# Nanobody substitutions at a loop-rich surface of the protocadherin-like protein stan

The surface covered by the nanobody consisted almost entirely of loops, with a small contribution from a strand. It belonged to a cysteine-rich segment of the arthropod protocadherin-like wing polarity protein stan. All structures and binding effects were computed, not measured.

Target: MLSSAWSPLESEYCEVVLDQPCPTNWWGYPVCGPCHCNVDKGYDGDCNKTTGECRCEENHYQPADSDSCYDCDCYLVGSYGGACDPITGQCHCRPGVIGRRCDQCANAFAQVTIMGCESE

Starting nanobody: EVQLVESGGGLVQPGGSLRLSCAASGRTSSLELVGWFRQAPGQEREFVALILLKDGRSDYSDSAKGRFTISRDNAKNTVYLQMNSLKPEDTGVYFCAALEYDSSDFDYWGQGTQVTVSS

In silico complex, binder last:
Amino acid sequence: MLSSAWSPLESEYCEVVLDQPCPTNWWGYPVCGPCHCNVDKGYDGDCNKTTGECRCEENHYQPADSDSCYDCDCYLVGSYGGACDPITGQCHCRPGVIGRRCDQCANAFAQVTIMGCESE
Amino acid sequence: EVQLVESGGGLVQPGGSLRLSCAASGRTSSLELVGWFRQAPGQEREFVALILLKDGRSDYSDSAKGRFTISRDNAKNTVYLQMNSLKPEDTGVYFCAALEYDSSDFDYWGQGTQVTVSS
Repeated sequence: MLSSAWSPLESEYCEVVLDQPCPTNWWGYPVCGPCHCNVDKGYDGDCNKTTGECRCEENHYQPADSDSCYDCDCYLVGSYGGACDPITGQCHCRPGVIGRRCDQCANAFAQVTIMGCESE
Repeated sequence: EVQLVESGGGLVQPGGSLRLSCAASGRTSSLELVGWFRQAPGQEREFVALILLKDGRSDYSDSAKGRFTISRDNAKNTVYLQMNSLKPEDTGVYFCAALEYDSSDFDYWGQGTQVTVSS
């Protein structure tokens, strides 16, 4: 930084800024400000580098009208992994399995198994 | 690719405890879930417990809930099954199995370890 509002740093400053995008937990290149994402509410601390929107931790979702991220809480037997829809929290159910957590069968006499819904 | 080796099985009296280990080697970073399954002679293989490797969240079968605990030590690439209050009905060969990210099935299985609960 040299002496005035117009400095020789324009080319040098632009080169530094172009070579160094905003670090983790900062956004808004070229100014770069902190994300301000509250990890106590289930955010992972980082945010979209362009918009500053916070993102949930892995296997969490955020309903459109909430300021918090919630655990997908997928029933692992009935689900394909631990991820869910980022807004509704709908886990990815195995065939025949239903429910947000993939923990139910449409047939009340069936049970969720690793093979899907199975009657007794 | 991925190899799973179980250990810790054995003969134990009813009410006793055992801790099973499942050591993973190879491309273990591709794994999302590890589970324990068991099979008694003449019966189908049955789910016991599952764990998400990244965050440790786990789920259990009804027969295991409250008695068994699945855990992981990611530094050792090892998953454990602590089995307490063992019953004769828990007798069988226990297998660990692993599921990769973006897979729908458990593609990797260990050879199994025998657990026998008998007085």

Numbering was sequential along each chain rather than by an antibody scheme. Each mutant was built on and compared with the incumbent, the best design up to that point. The starting nanobody had no reliable bound pose.

## 1. F106L

F106L, in CDR3, made the modelled interaction weaker. Neither design docked reliably, so the cost of replacing the aromatic ring could not be traced to a contact.

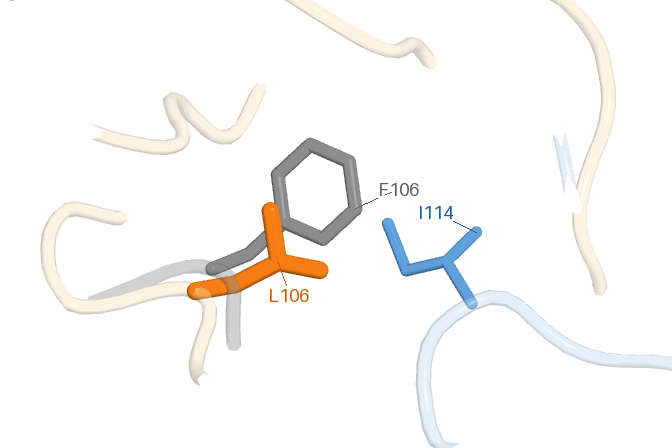
F106L near target Ile114, with the old binder laid onto the new pose (old side chain gray, new orange, target residues blue). Dashes in these pictures mark polar contacts in a single prediction; some don't hold up in repeat predictions, and the text doesn't count them.

## 2. L50T + D55L + R57I

L50T + D55L + R57I, all in CDR2, was predicted to diminish binding. The set removed two charges and made position 50 polar, but with the pose still uncertain, no contact explained the result.

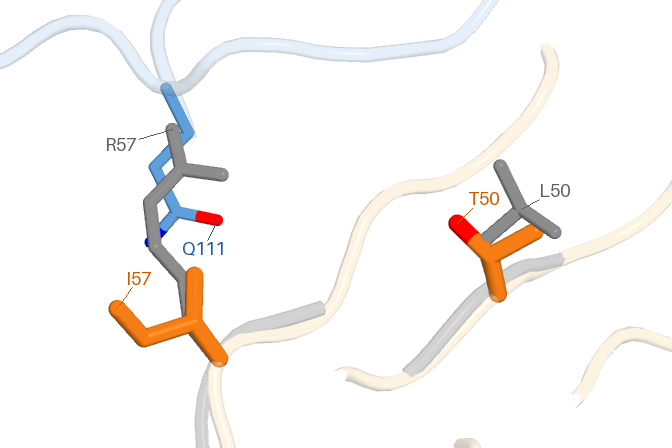
R57I and L50T with target Gln111, the old binder laid onto the new pose.

## 3. S104E

S104E, in CDR3, was more likely to bind, by the model, and became the incumbent. A defined pose emerged, in which Glu104 lay against target Tyr80 and made a backbone hydrogen bond with target Arg94. The longer side chain plausibly offered the tyrosine ring more surface than serine could.

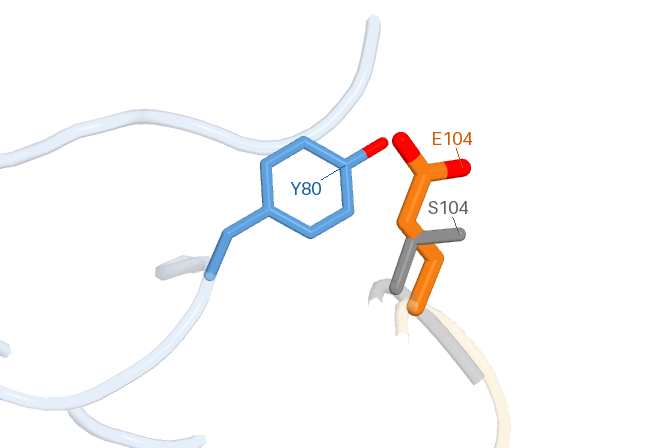
S104E with target Tyr80.

## 4. L99F

With L99F, in CDR3, the modelled interaction grew stronger, and the substitution was kept. Leu99 had only grazed target Arg94, whereas Phe99 rested against target Tyr80. A broad aromatic side chain probably suited that ring better.

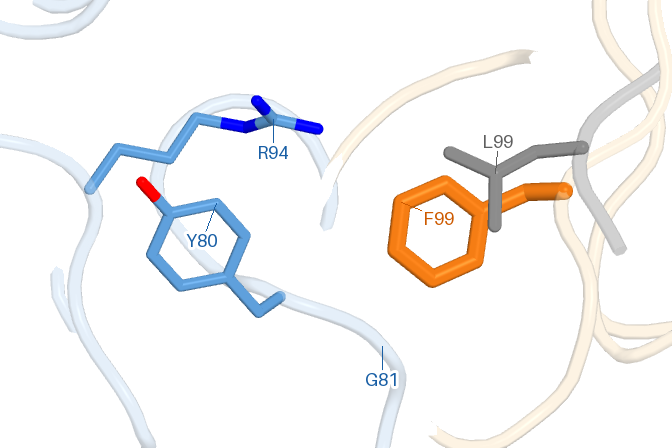
L99F with target Tyr80, Gly81 and Arg94.

## 5. S29F + Y101F + E104L

S29F + Y101F + E104L, spanning CDR1 and CDR3, was far inferior by the score and left no dependable pose. In the incumbent, Ser29 made no lasting contact, Tyr101 hydrogen-bonded to target Glu58, and Glu104 leaned on target Tyr80. Disturbing either contact could have contributed.

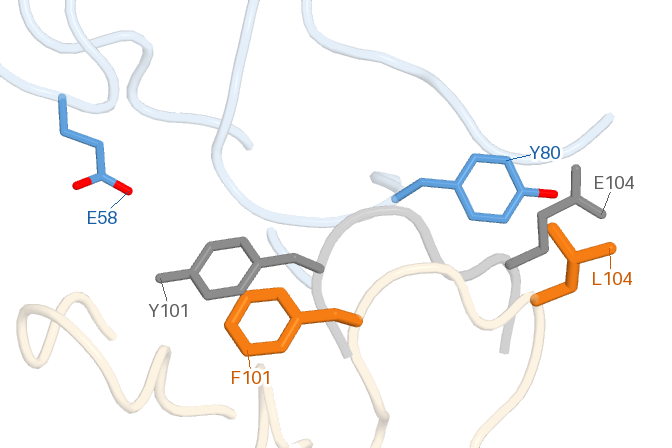
E104L and Y101F with target Glu58 and Tyr80.

## 6. S30G + Y101F + F106L

S30G + Y101F + F106L, in CDR1 and CDR3, was predicted to diminish binding sharply. The pose became uncertain. Ser30 had lacked a stable contact and Phe106 had only brushed target Arg94, leaving the hydrogen bond from binder Tyr101 as the clearest loss.

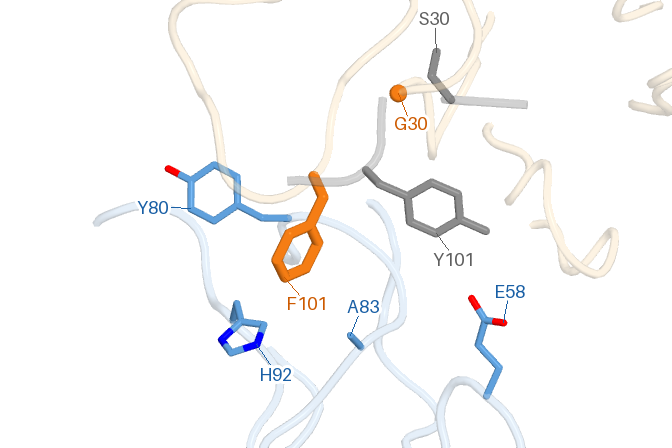
Y101F and S30G with target Glu58, Tyr80, Ala83 and His92.

## 7. S30G + Y101F

S30G + Y101F was much less likely to bind, by the model. Retaining binder Phe106 did not preserve the pose, so F106L was not needed for the decline. The remaining candidates were a more flexible CDR1 and the missing bond to target Glu58.

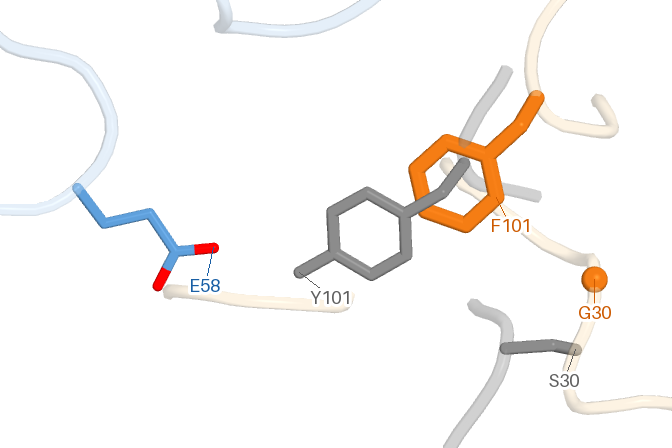
Y101F and S30G with target Glu58.

## 8. Y101F

Y101F alone made the modelled interaction far weaker. Removing the hydroxyl that bonded to target Glu58 was enough to unsettle the pose, suggesting that this incumbent relied on the bond. It could also account for the preceding three results.

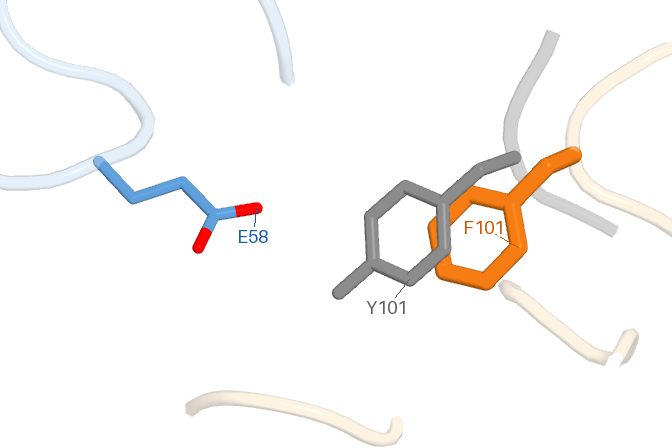
Y101F with target Glu58.

## 9. E32L + D59K + S103F

E32L + D59K + S103F, one substitution in each CDR, was far inferior by the score. Binder Glu32 had touched target Gly81 and hydrogen-bonded to the backbone of target Gly82. Binder Asp59 had lain against target Tyr75 and Leu76, bonding to the latter's backbone, while Ser103 only skimmed target Tyr80.

No reliable pose remained. Neither leucine nor lysine can accept hydrogen bonds as a carboxylate does, a plausible cause, although no substitution was isolated.

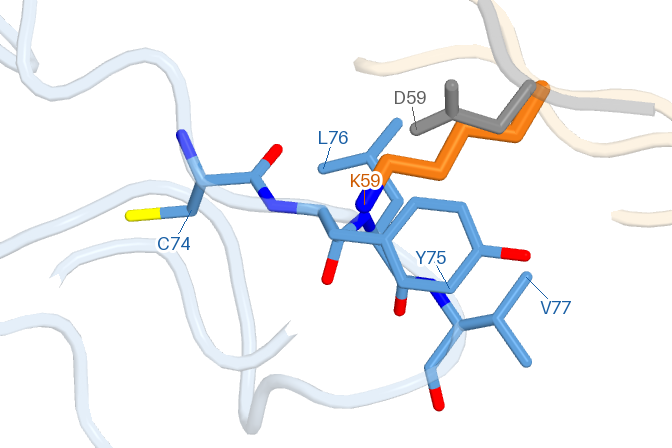
D59K with target Cys74, Tyr75, Leu76 and Val77, the mutant laid onto the earlier design's pose.

## 10. D55S + Y101F

D55S + Y101F, in CDR2 and CDR3, was predicted to boost binding and became the incumbent. Phe101 retained only marginal contact with target Glu58, and binder Leu33 lost its packing against target Leu76.

Because Y101F alone had fared badly on the same parent, D55S made the difference, and the tyrosine's hydrogen bond was dispensable in its presence. Neither Asp55 nor Ser55 touched the target consistently, so contacts did not explain this. Removing a negative charge may have eased repulsion from the acidic target.

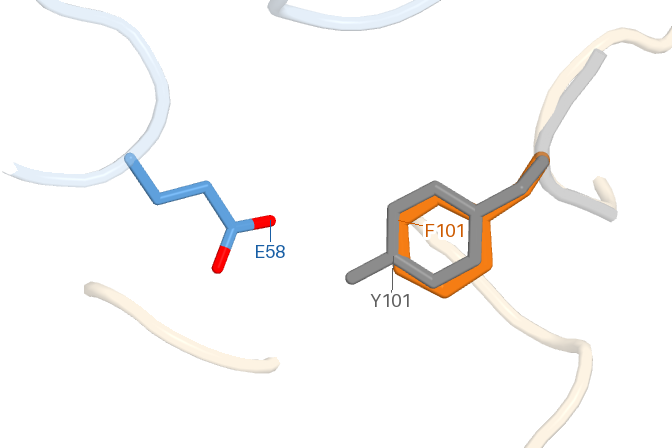
Y101F with target Glu58.

## 11. L52M

L52M, in CDR2, left the nanobody much less likely to bind, by the model. Leu52 had nestled against target Leu76 and Gly82, but the methionine mutant did not dock reliably. Both residues are hydrophobic, so leucine's compact, branched shape probably mattered.

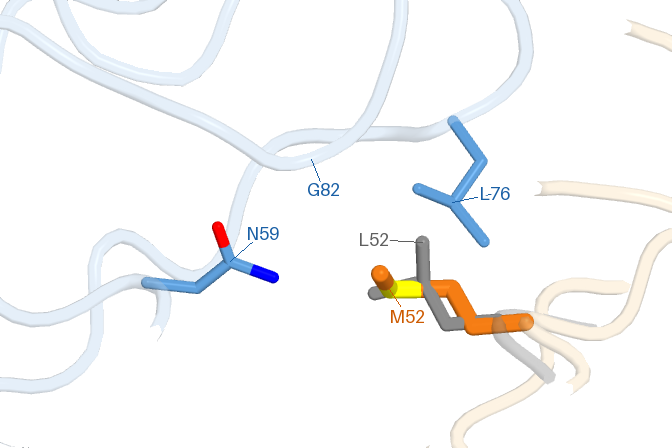
L52M with target Asn59, Leu76 and Gly82.

## 12. V34M + D105P + F106L

V34M + D105P + F106L, in CDR1 and CDR3, strengthened the modelled interaction and was carried forward. Pro105 packed against target Tyr80, where Asp105 had made no lasting contact. Position 34 stayed out of the interface, and Leu106 gave up the light contacts of Phe106 with target Arg94 and Ile114.

Binder Phe101 also settled against target Tyr80, while Phe99 and Glu104 ceased to pack there. Binder Leu33 regained target Leu76, Glu32 lost its packing against target Gly81, and framework Glu44 approached the like-charged target Glu118. Proline may have stiffened CDR3 and complemented the tyrosine ring, but credit could not be divided among the substitutions.

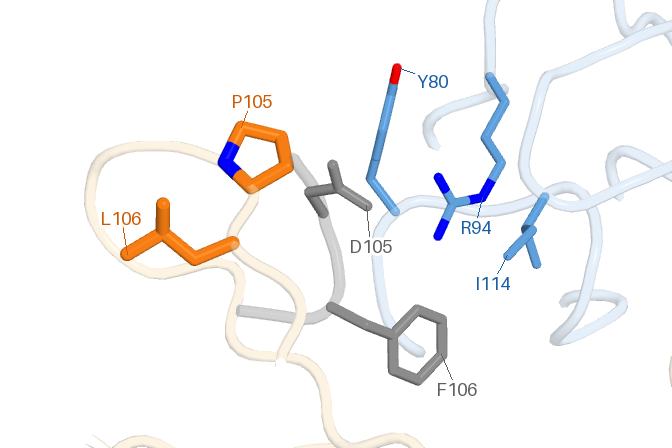
D105P and F106L with target Tyr80, Arg94 and Ile114.

## 13. F99N

F99N, in CDR3, was predicted to diminish binding greatly. Old and new side chains alike only grazed target Arg94, but binder Phe101 lost its packing against target Tyr80 and Gly81. A new contact between binder Leu106 and target Ile114 did not compensate, nor did separation of binder Glu44 from target Glu118. Phe99 probably supported the loop's shape in a way the small, polar asparagine could not.

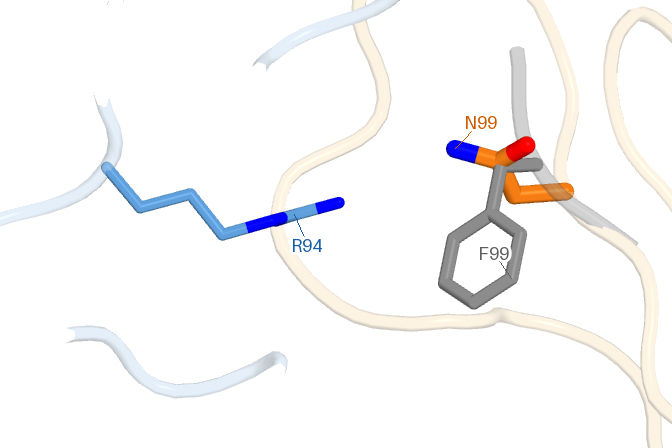
F99N with target Arg94.

## 14. R57L + F101Y + D107K

R57L + F101Y + D107K, in CDR2 and CDR3, made the modelled interaction far weaker, leaving no settled pose. Binder Arg57 had packed against target Asp73 and Leu76, forming a salt bridge with the former and a hydrogen bond to the backbone of target Cys74, despite lying near target Arg101. Leucine could supply neither polar interaction. The mutant also added a hydroxyl to the ring facing target Tyr80 and Gly81 and reversed the charge of non-contacting Asp107, so the cause remained ambiguous.

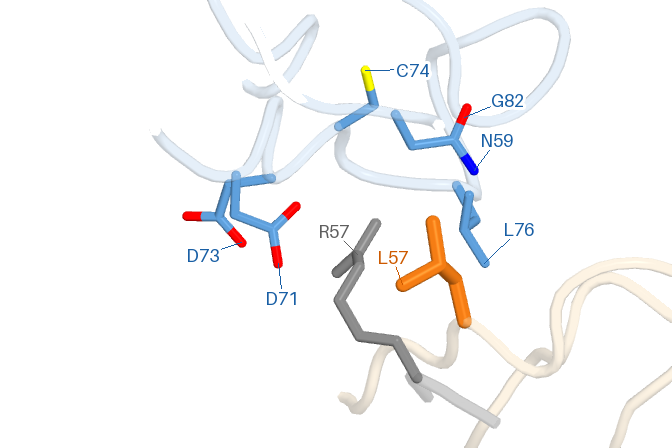
R57L with target Asn59, Asp71, Asp73, Cys74, Leu76 and Gly82.

## 15. D59G + F101Y

D59G + F101Y, in CDR2 and CDR3, was far inferior by the score and had no dependable pose. Glycine removed the side chain that lay against target Tyr75 and Leu76 and bonded to the target's backbone. Tyrosine might also have fitted poorly beside target Tyr80 and Gly81, but was not tested alone on this incumbent.

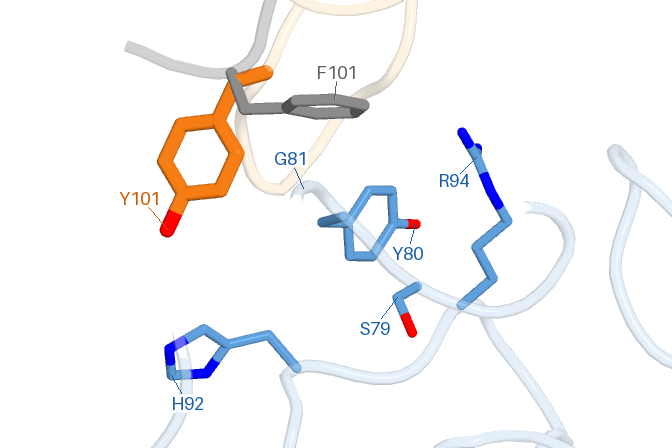
F101Y with target Ser79, Tyr80, Gly81, His92 and Arg94.

## 16. D59T + F101L

D59T + F101L was much less likely to bind, by the model, and its pose was uncertain. Threonine may have been a poor replacement for aspartate's bond to the backbone of target Leu76, while leucine offered target Tyr80 no aromatic ring. Every replacement of binder Asp59 accompanied a large decline, though always alongside other substitutions.

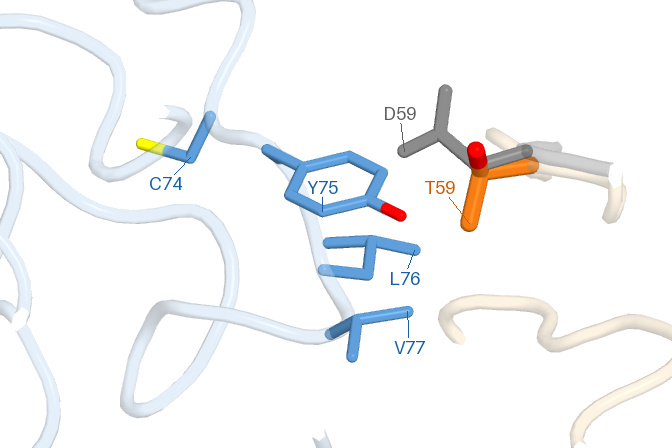
D59T with target Cys74, Tyr75, Leu76 and Val77.

## 17. S58A + S103D + L106T

S58A + S103D + L106T, in CDR2 and CDR3, left the modelled interaction essentially unchanged, and the incumbent was retained. Binder position 58 only brushed target Leu76 as either residue, and positions 103 and 106 made no lasting contact before or after. Their peripheral placement probably explained the tolerance.

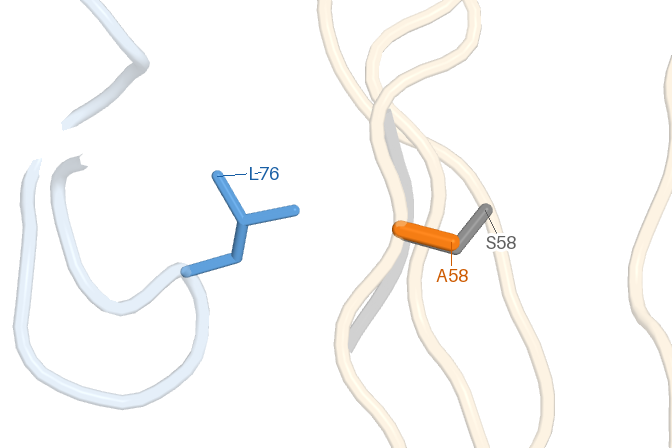
S58A with target Leu76.

## The best design and what the predictions favored

The best design was mutant 12, carrying V34M + D55S + L99F + Y101F + S104E + D105P + F106L. It was far superior to the start by the score and had a confidently predicted interface.

Final nanobody: EVQLVESGGGLVQPGGSLRLSCAASGRTSSLELMGWFRQAPGQEREFVALILLKSGRSDYSDSAKGRFTISRDNAKNTVYLQMNSLKPEDTGVYFCAAFEFDSEPLDYWGQGTQVTVSS

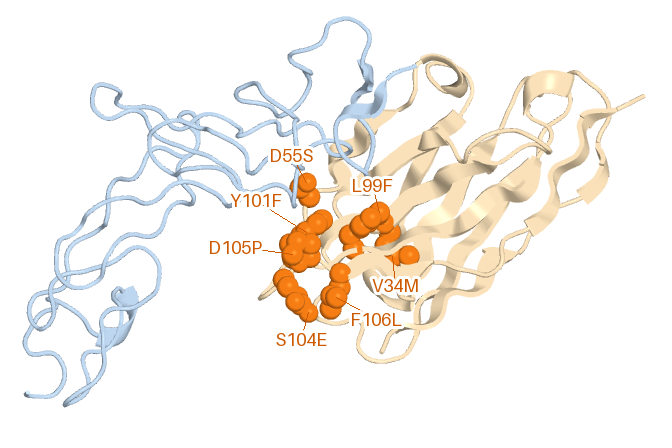
The whole final complex, with the target pale blue, the binder pale orange and side chains that differ from the start as orange spheres.

The predictions favored hydrophobic cover for target Leu76 and Val77, supplied by binder Leu33, Phe47, Leu50 and Leu52. Target Tyr80 suited ring-shaped partners, Phe101 and Pro105, with Phe99 apparently supporting the loop. Framework Phe37 and Trp109 covered target Ile114, although neither was varied.

Polar contacts surrounded this packing. Binder Glu32 and Asp59 hydrogen-bonded to the backbone of target Gly82 and Leu76, respectively, while binder Lys54 and Arg57 formed salt bridges with target Glu58 and Asp73. The model thus appeared to favor acidic acceptors facing exposed backbone and basic side chains facing the target's acids.

The clearest choices to avoid, by the model, were methionine at binder position 52, asparagine at 99, and phenylalanine at 101 while Asp55 remained. Replacing binder Glu32, Arg57 or Asp59 also looked unfavorable, though that evidence came only from combined substitutions.